Target, a DUF4920 domain-containing protein from Aliidiomarina: MRTSLITTLLFALTVFVTSAQANNSNGLSFGETIPNIETTSLETFFENPESYIGKNILIEGVVTNSCERMGCWMSLKTTADHELFRIKVNDGEMVFPIAARGKTAWAYGAIETVELAPEEGSENPRTLFQLRPTGVRVAGE

Starting antibody Fv, with heavy (HC) and light (LC) chains each numbered sequentially: VH: QVQLVQSGAEVKKPGASVKVSCKASGYTFTNFLIHWVRQAPGQRPEWMGWIEIVLDEKKYSQKFQDRVNLTRDTSASTVFMELINLRFEDTAIYYCIRFFRKYPWGQGTLVTVSS VL: EIVLTQSPLSLPVTLGQPASISCRSSQDLTNEDGEDVLNWFQQRPGQSPRRLIYKASNRDSGVPDRFSGSGSGTDFTLRISRVEAEDIGVYYCMQLRHYPLTFGQGTRLEIK

Computed backbone of the complex, before any changes:
């Protein structure tokens, strides 16, 4: 009597399914895909900000504050108190979460200005620079 | 081309629930809000709310807040609007909309509430 | 909640003639940038609405130049300079300044 042992060789095919785990560095994306171009830091931008007016650029900066009413803007950290910059969308099109505060953001779009009266007792004019984006990305953890 | 394709018409009894689907194509689904608006016969459109896809954040009109639930299935590029405890007054065409650029609307889903 | 009041609710018009539709808001629709957050939509019979005008006066791409929007603050107007047969339908204003987002009652444009 020959007992036939069937040895089932289980090839453990470790299929490395790259799990689509949320990578915190992927963060959040808003709007259209950002083009693969060089970023402009706010430090570089404020060396000659008027040269960028009406141009499409890719700005990089740290989010400091955001609109709580409808989430339509995020302000970015600058090096001087008189340097004011924000990412501003058309109302109702994008909603920037409060969770974006303190994180790096990238925004592609056209630079606009809003001129503000000087503060009382100051000769320094205040200009709010803003980017009207087609696309925005916010870093994850 | 951006498209929002909704599920077909439904007939429901008062007190039932309805779940309308909206399948998106032609854009990066996760990057945009989806809004929901309904229009009852002879009435102005009513905004019901929006859903944000990645964080699953929602904003509801206070009128609907206790009865509407917006959800999504990211792998299917689909959002859902569920309305519970249906009344005769909920008979309407329900639309999903992406409020970006030209504001594409779904084709609409007629929900009829009758006994 | 912001109430939008359209006038007239029914607008019979002769082909080739101008038409005007008013939208009055119960609250100021100007945002902190000085933009008026009011849109105009057209709904042709049996179709989904389509946006014509955004931020009170900006015409969408592909919208004929006979359509124009004007006004600010609380009073807004949609004008069609020469009505064509394809313009038949219902026109809505919509505000996005405050939640909940709200629409006007609609103005039904018909050919006499």
């Amino acid at each position: 009597m020959r007992t036939s042992l069937i040895t089932t060789l289980l090839f453990a095919l470790t299929v490395f399914v790259t799990s689509a785990q949320a990578n915190n560095s992927n963060g959040l994306s808003f709007g259209e895909t950002i083009p693969n171009i060089e970023t402009t830091s706010l430090e570089t931008f404020f060396e000659n900000p008027e040269s960028y007016i009406g141009k499409n650029i890719l700005i990089e900066g740290v989010v400091t504050n955001s609109c709580e009413r409808m989430g339509c803007w995020m302000s970015l950290k600058t090096t001087a108190d008189h340097e004011l910059f924000r990412i501003k969308v058309n109302d109702g099109e994008m909603v920037f979460p409060i969770a974006a505060r303190g994180k790096t953001a990238w925004a592609y779009g056209a630079i606009e200005t809003v001129e503000l009266a000087p503060e009382e007792g100051s000769e320094n004019p205040r200009t709010l620079f803003q980017l009207r984006p087609t696309g925005v990305r916010v870093a994850g953890e | 081309q951006v498209q929002l394709v909704q599920s077909g018409a439904e007939v429901k009894k008062p007190g039932a629930s309805v779940k309308v689907s909206c399948k998106a194509s032609g854009y990066t689904f996760t990057n945009f809000l989806i809004h929901w608006v309904r229009q009852a016969p002879g009435q102005r459109p009513e905004w019901m709310g929006w859903i944000e896809i990645v964080l699953d954040e929602k904003k509801y009109s206070q009128k609907f807040q206790d009865r509407v639930n917006l959800t999504r299935d990211t792998s299917a590029s689909t959002v859902f609007m569920e309305l519970i405890n249906l009344r005769f007054e909920d008979t309407a065409i329900y639309y999903c909309i992406r409020f970006f650029r030209k504001y594409p609307w779904g084709q609409g889903t007629l929900v009829t509430v009758s006994s | 909640e912001i109430v939008l009041t359209q006038s007239p609710l029914s607008l019979p018009v002769t082909l080739g003639q101008p038409a005007s539709i008013s939208c009055r808001s119960s609250q100021d629709l100007t945002n902190e940038d000085g933009e008026d957050v009011l849109n105009w939509f057209q709904q042709r019979p049996g179709q989904s609405p389509r946006r014509l005008i955004y931020k009170a006066s900006n015409r969408d791409s592909g919208v004929p130049d006979r359509f124009s929007g004007s006004g600010s603050g609380t009073d807004f107007t949609l004008r069609i300079s020469r009505v064509e047969a394809e313009d038949i339908g219902v026109y809505y204003c919509m505000q996005l300044r405050h939640y909940p987002l709200t629409f006007g009652q609609g103005t039904r444009l018909e050919i006499k």

Every structure and effect on binding described here is computed rather than measured.

## Variant 1

The predicted outcome of HC L55->I/F100->G is a large loss of binding. HC I55 keeps leucine's contact with target P97 but loses target L28. HC F100 lies against target E32, E93 and M94, whereas glycine only grazes target G92 and E93. The salt bridge from HC R101 to target E32 also goes. Removing the ring may empty part of the interface and loosen CDR-H3, though this variant cannot separate the edits. The start remains the running best.

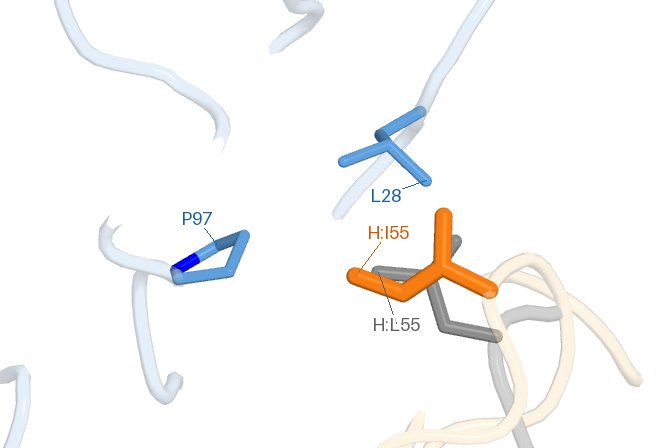
HC L55->I beside target L28 and P97, with the old side chain gray, the new one orange and target residues blue. Here and below, any dashes link polar atoms that lie close in one sampled model; the discussion ignores those that don't recur across predictions.

## Variant 2

Given HC L55->I/F99->M, the variant is expected to roughly equal the running best in binding. Isoleucine meets target L28 and P97 more lightly than leucine, and methionine skims target G92 and E93 as phenylalanine does. Since HC I55 is tolerated here, glycine becomes the likelier cause of variant 1's loss. Neither edit is kept.

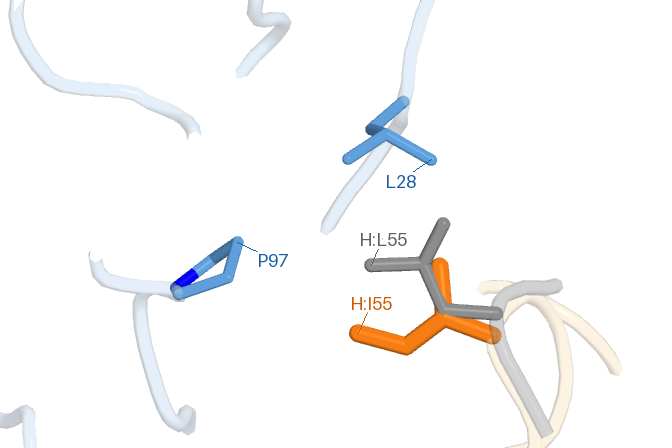
HC L55->I with target L28 and P97.

## Variant 3

With HC L55->F/F99->A in place, the binder is predicted to underperform the running best. HC F55 still covers target L28 and P97, and HC A99 settles against target E93, which the original ring only brushes. Neighboring HC F100 trades target E32 for G31. Shrinking residue 99 may reshape CDR-H3, but either edit could be responsible, and both are dropped.

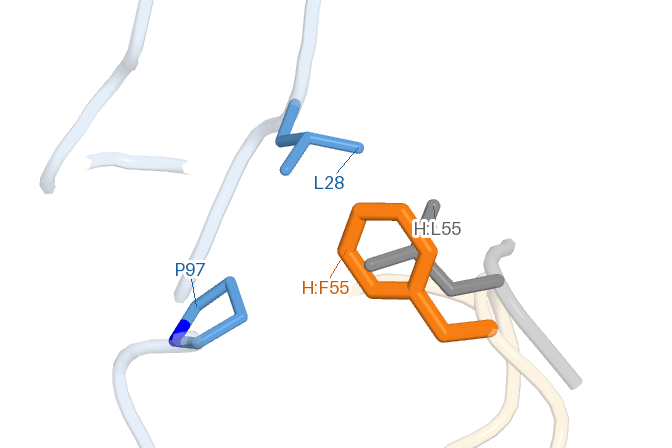
HC L55->F with target L28 and P97.

## Variant 4

Modelled binding with HC F99->K/LC N31->T worsens. HC K99 stays in marginal contact with target G92 and E93, forming no salt bridge, while LC residue 31 exchanges faint contact with target K88 and D91 for R69. Salt bridges disappear between HC R101 and target E32 and between LC D33 and target K88. Each edit may disturb its own loop, and neither is kept.

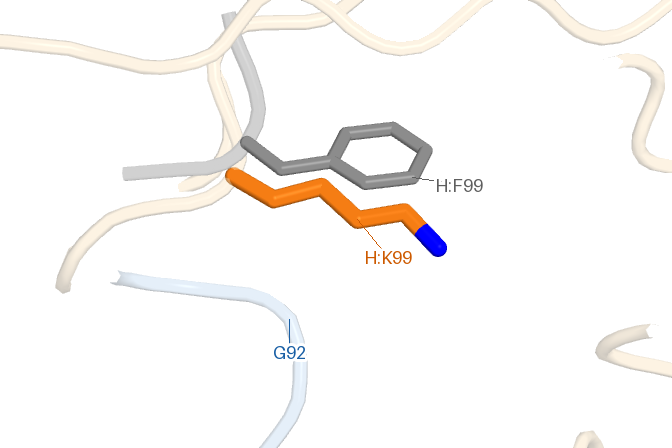
HC F99->K near target G92.

## Variant 5

The predicted outcome of HC H35->N is a gain in binding. Histidine just reaches target G92, and asparagine has no lasting contact with the target, so the contacts do not explain the gain. A smaller side chain might leave more room for this target loop. The variant becomes the running best.

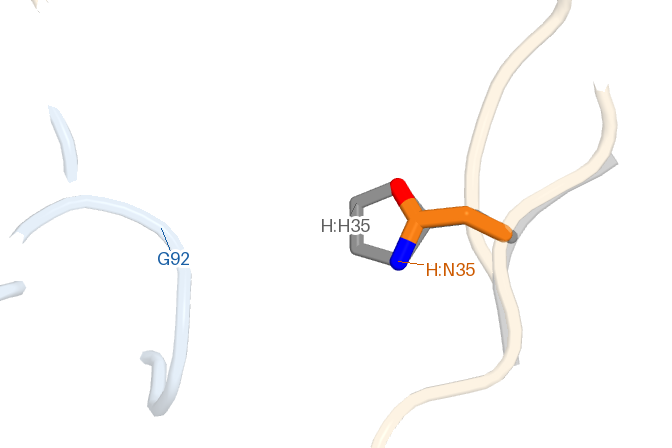
HC H35->N near target G92.

## Variant 6

Given LC D33->I, the variant is expected to surpass the running best in binding. This CDR-L1 aspartate forms salt bridges with target R86, K88 and R132, hydrogen-bonds to target Q130 and touches target V114. Isoleucine gives up the polar bonds and rests against target K88 and V114, while adjacent LC E32 takes over the bridge to target K88 and contacts target R86.

Burying a carboxylate means stripping away its water, which salt bridges do not always repay. A nonpolar group may suit this spot better when a neighbor can pair with the charges. The edit is carried forward.

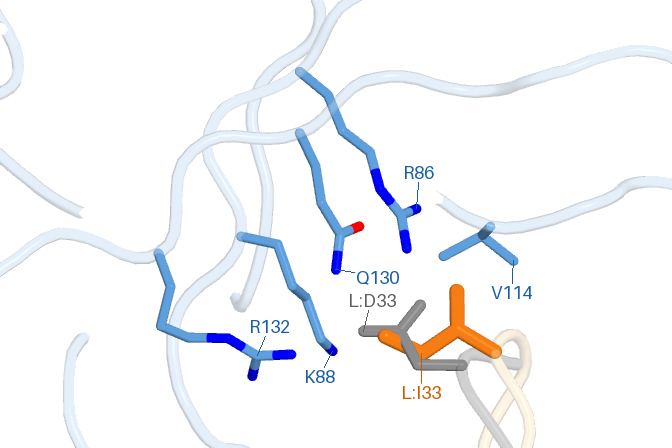
LC D33->I among target R86, K88, V114, Q130 and R132.

## Variant 7

With HC L55->D in place, the binder is predicted to underperform the running best by a wide margin. This CDR-H2 leucine sits against target L28. The variant cannot be placed reliably on the target, so its contacts are unknown, but a charge is plausibly a poor match for that nonpolar surface. Leucine stays.

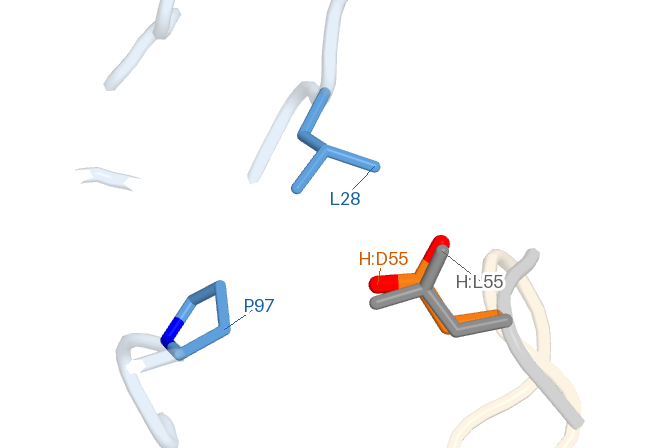
HC L55->D, laid onto the earlier design's pose, with target L28 and P97.

## Variant 8

Computed binding with HC F99->M holds. Both side chains only skim target G92 and E93. HC Y103 loses its hydrogen bond and packing with target E93, while HC R101 gains a backbone hydrogen bond to that residue, perhaps in compensation. The running best is unchanged.

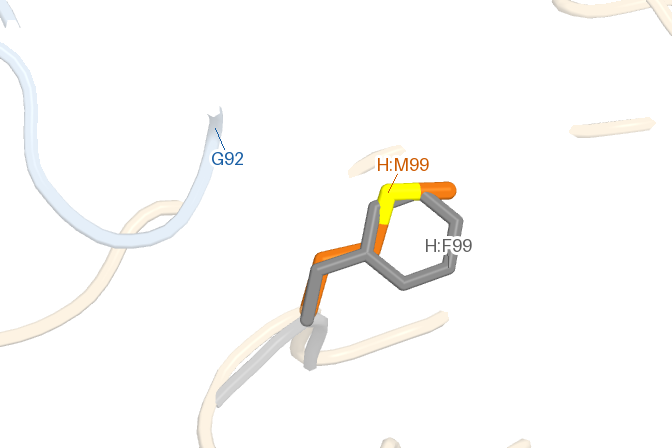
HC F99->M near target G92.

## Variant 9

The predicted outcome of HC F32->S is a loss of binding. The CDR-H1 ring lies over target G31 and E32, whereas serine makes no steady contact. HC N31 also loses its packing and hydrogen bonds with target G31, though it gains a bond to the backbone of target S29. The ring appears to help position its neighbor, and the new arrangement may not repay what is lost. The edit is dropped.

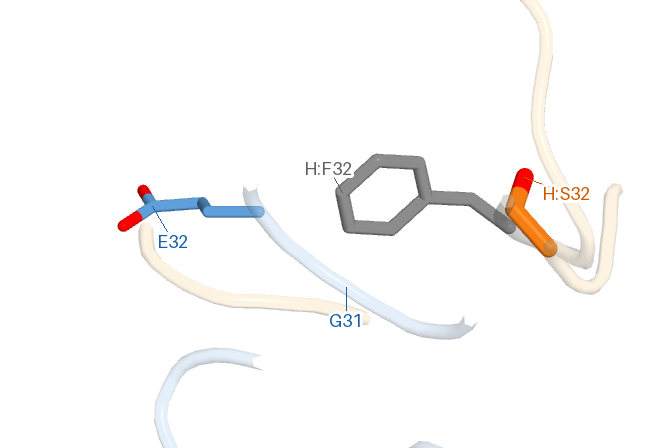
HC F32->S with target G31 and E32.

## Variant 10

Given HC F32->Q, the variant is expected to bind about as well as the running best. Like serine, glutamine leaves target G31 and E32, and HC N31 again releases target G31. This time HC N31 also gains contact with target L28 and a backbone-to-backbone hydrogen bond with target S29, beyond the bond seen with serine. That fuller reattachment may explain the difference. Phenylalanine stays.

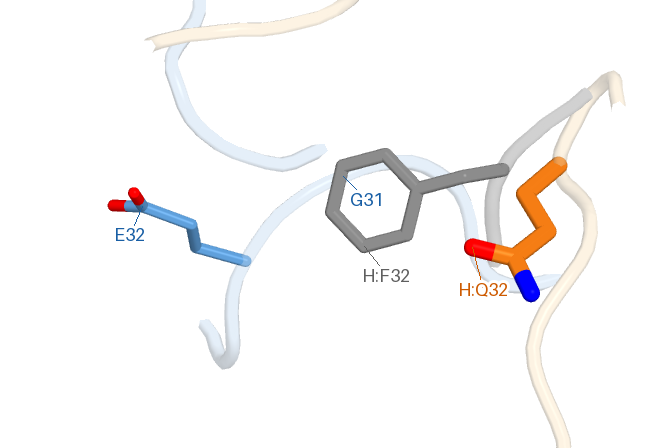
HC F32->Q with target G31 and E32.

## Variant 11

With HC F99->W in place, the binder is predicted to underperform the running best. The larger ring still only brushes target G92 and E93. The hydrogen bond to target E93 passes from HC Y103 to HC R101, but that also happens with the tolerated methionine. Here LC L96 additionally loses contact with target G92, suggesting that extra bulk disturbs the fit around this loop. The edit is dropped.

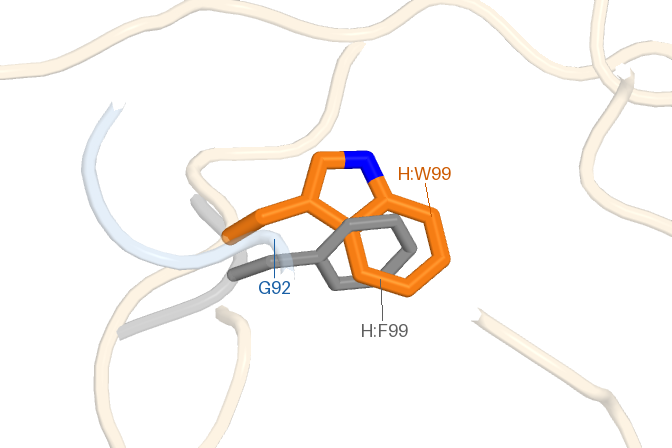
HC F99->W near target G92.

## Variant 12

Modelled binding with HC L33->P worsens sharply. Proline retains leucine's contact with target V95 and adds target E93. However, HC Y103 lets go of target E93, LC E32 leaves target R86, and LC E35 approaches the like-charged target E112. Some of these shifts are harmless in variant 8, so proline's rigid backbone and missing amide hydrogen may matter more, by distorting CDR-H1. Leucine stays.

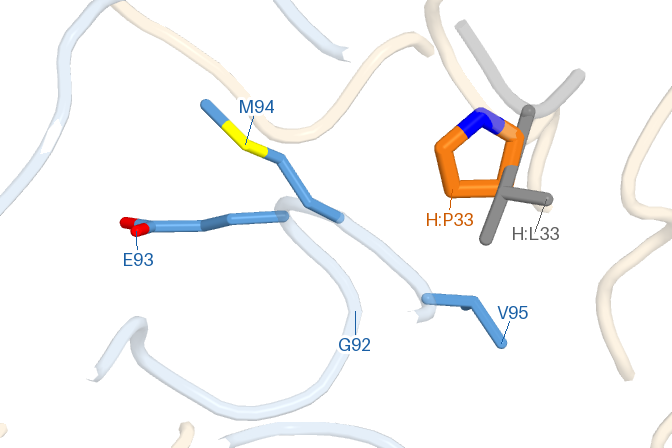
HC L33->P with target G92, E93, M94 and V95.

## Variant 13

The predicted outcome of HC E52->L/F99->M is a gain in binding. HC E52 has no stable target contact, whereas leucine lightly meets target F30 and V95. HC M99 grazes target E93 but no longer G92. Nearby, HC L33 gains target M94, and HC F100 exchanges target E32 for G31 and T134.

Methionine alone makes no real difference on the same background in variant 8, which points to HC L52, alone or in combination with it. Removing a charge beside nonpolar target residues may let the surrounding loops fit more closely. Both edits are carried forward.

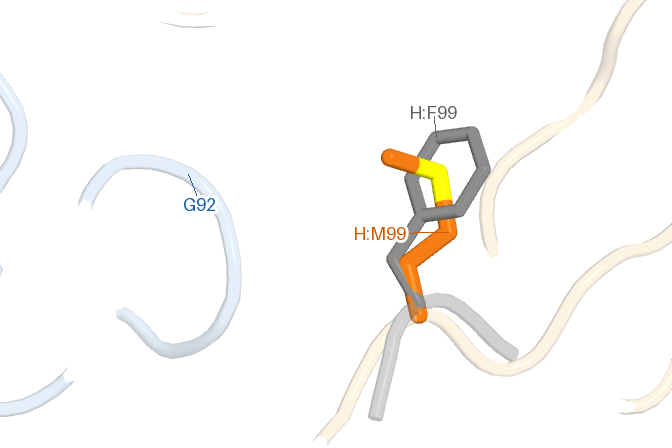
HC F99->M near target G92.

## Variant 14

Given HC F32->Y/L55->I, the variant is expected to roughly match the running best in binding. Tyrosine stays against target G31 and, while no longer packing against target E32, hydrogen-bonds to the backbone of both. Isoleucine covers target L28 and P97 as leucine does. The new hydrogen bonds may simply replace bonds to water. Neither edit is kept.

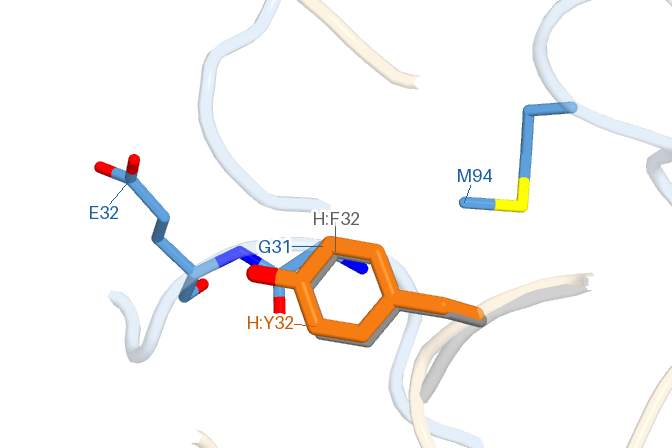
HC F32->Y with target G31, E32 and M94.

## The best design

Variant 13 is the best overall, carrying HC H35->N/E52->L/F99->M and LC D33->I. It is predicted to bind far better than the start, with a confidently modelled interface.

Its sequence: VH: QVQLVQSGAEVKKPGASVKVSCKASGYTFTNFLINWVRQAPGQRPEWMGWILIVLDEKKYSQKFQDRVNLTRDTSASTVFMELINLRFEDTAIYYCIRMFRKYPWGQGTLVTVSS VL: EIVLTQSPLSLPVTLGQPASISCRSSQDLTNEIGEDVLNWFQQRPGQSPRRLIYKASNRDSGVPDRFSGSGSGTDFTLRISRVEAEDIGVYYCMQLRHYPLTFGQGTRLEIK

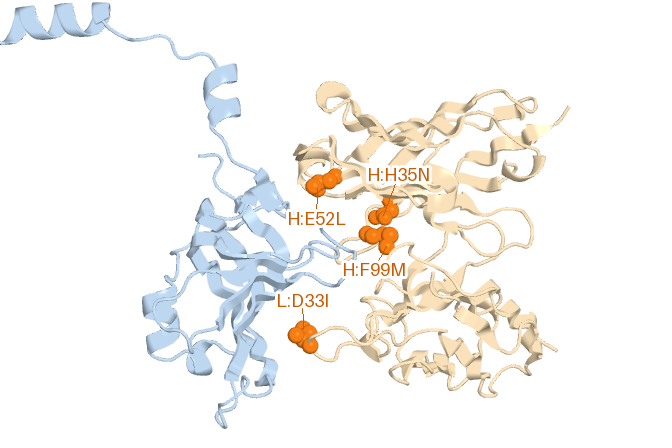
The whole final complex, with the target pale blue, the binder pale orange and side chains that differ from the start as orange spheres.

## What this target wants

The predictions favor nonpolar side chains facing target L28, F30, M94, V95 and P97, supplied by HC L33, W50, V54 and L55, with HC L52 at the edge. They also favor an aromatic HC F100 against target E93 and M94, although it is never edited alone. HC N31 hydrogen-bonds to the target backbone at G31, apparently supported by HC F32, and HC R101 and Y103 provide polar partners for target E32 and E93.

Near the basic target residues R86, K88 and R132, the favored arrangement is nonpolar LC I33 against target V114, with LC E32 and E35 making the salt bridges. Near target G92, asparagine is preferred to histidine at HC 35, and phenylalanine or methionine suits HC 99. Glutamine is tolerated at HC 32, as are tyrosine there and isoleucine at HC 55 in the combinations tried.

The predictions argue most strongly against aspartate at HC 55, proline at HC 33 and, probably, glycine at HC 100. They also disfavor serine at HC 32 and tryptophan at HC 99.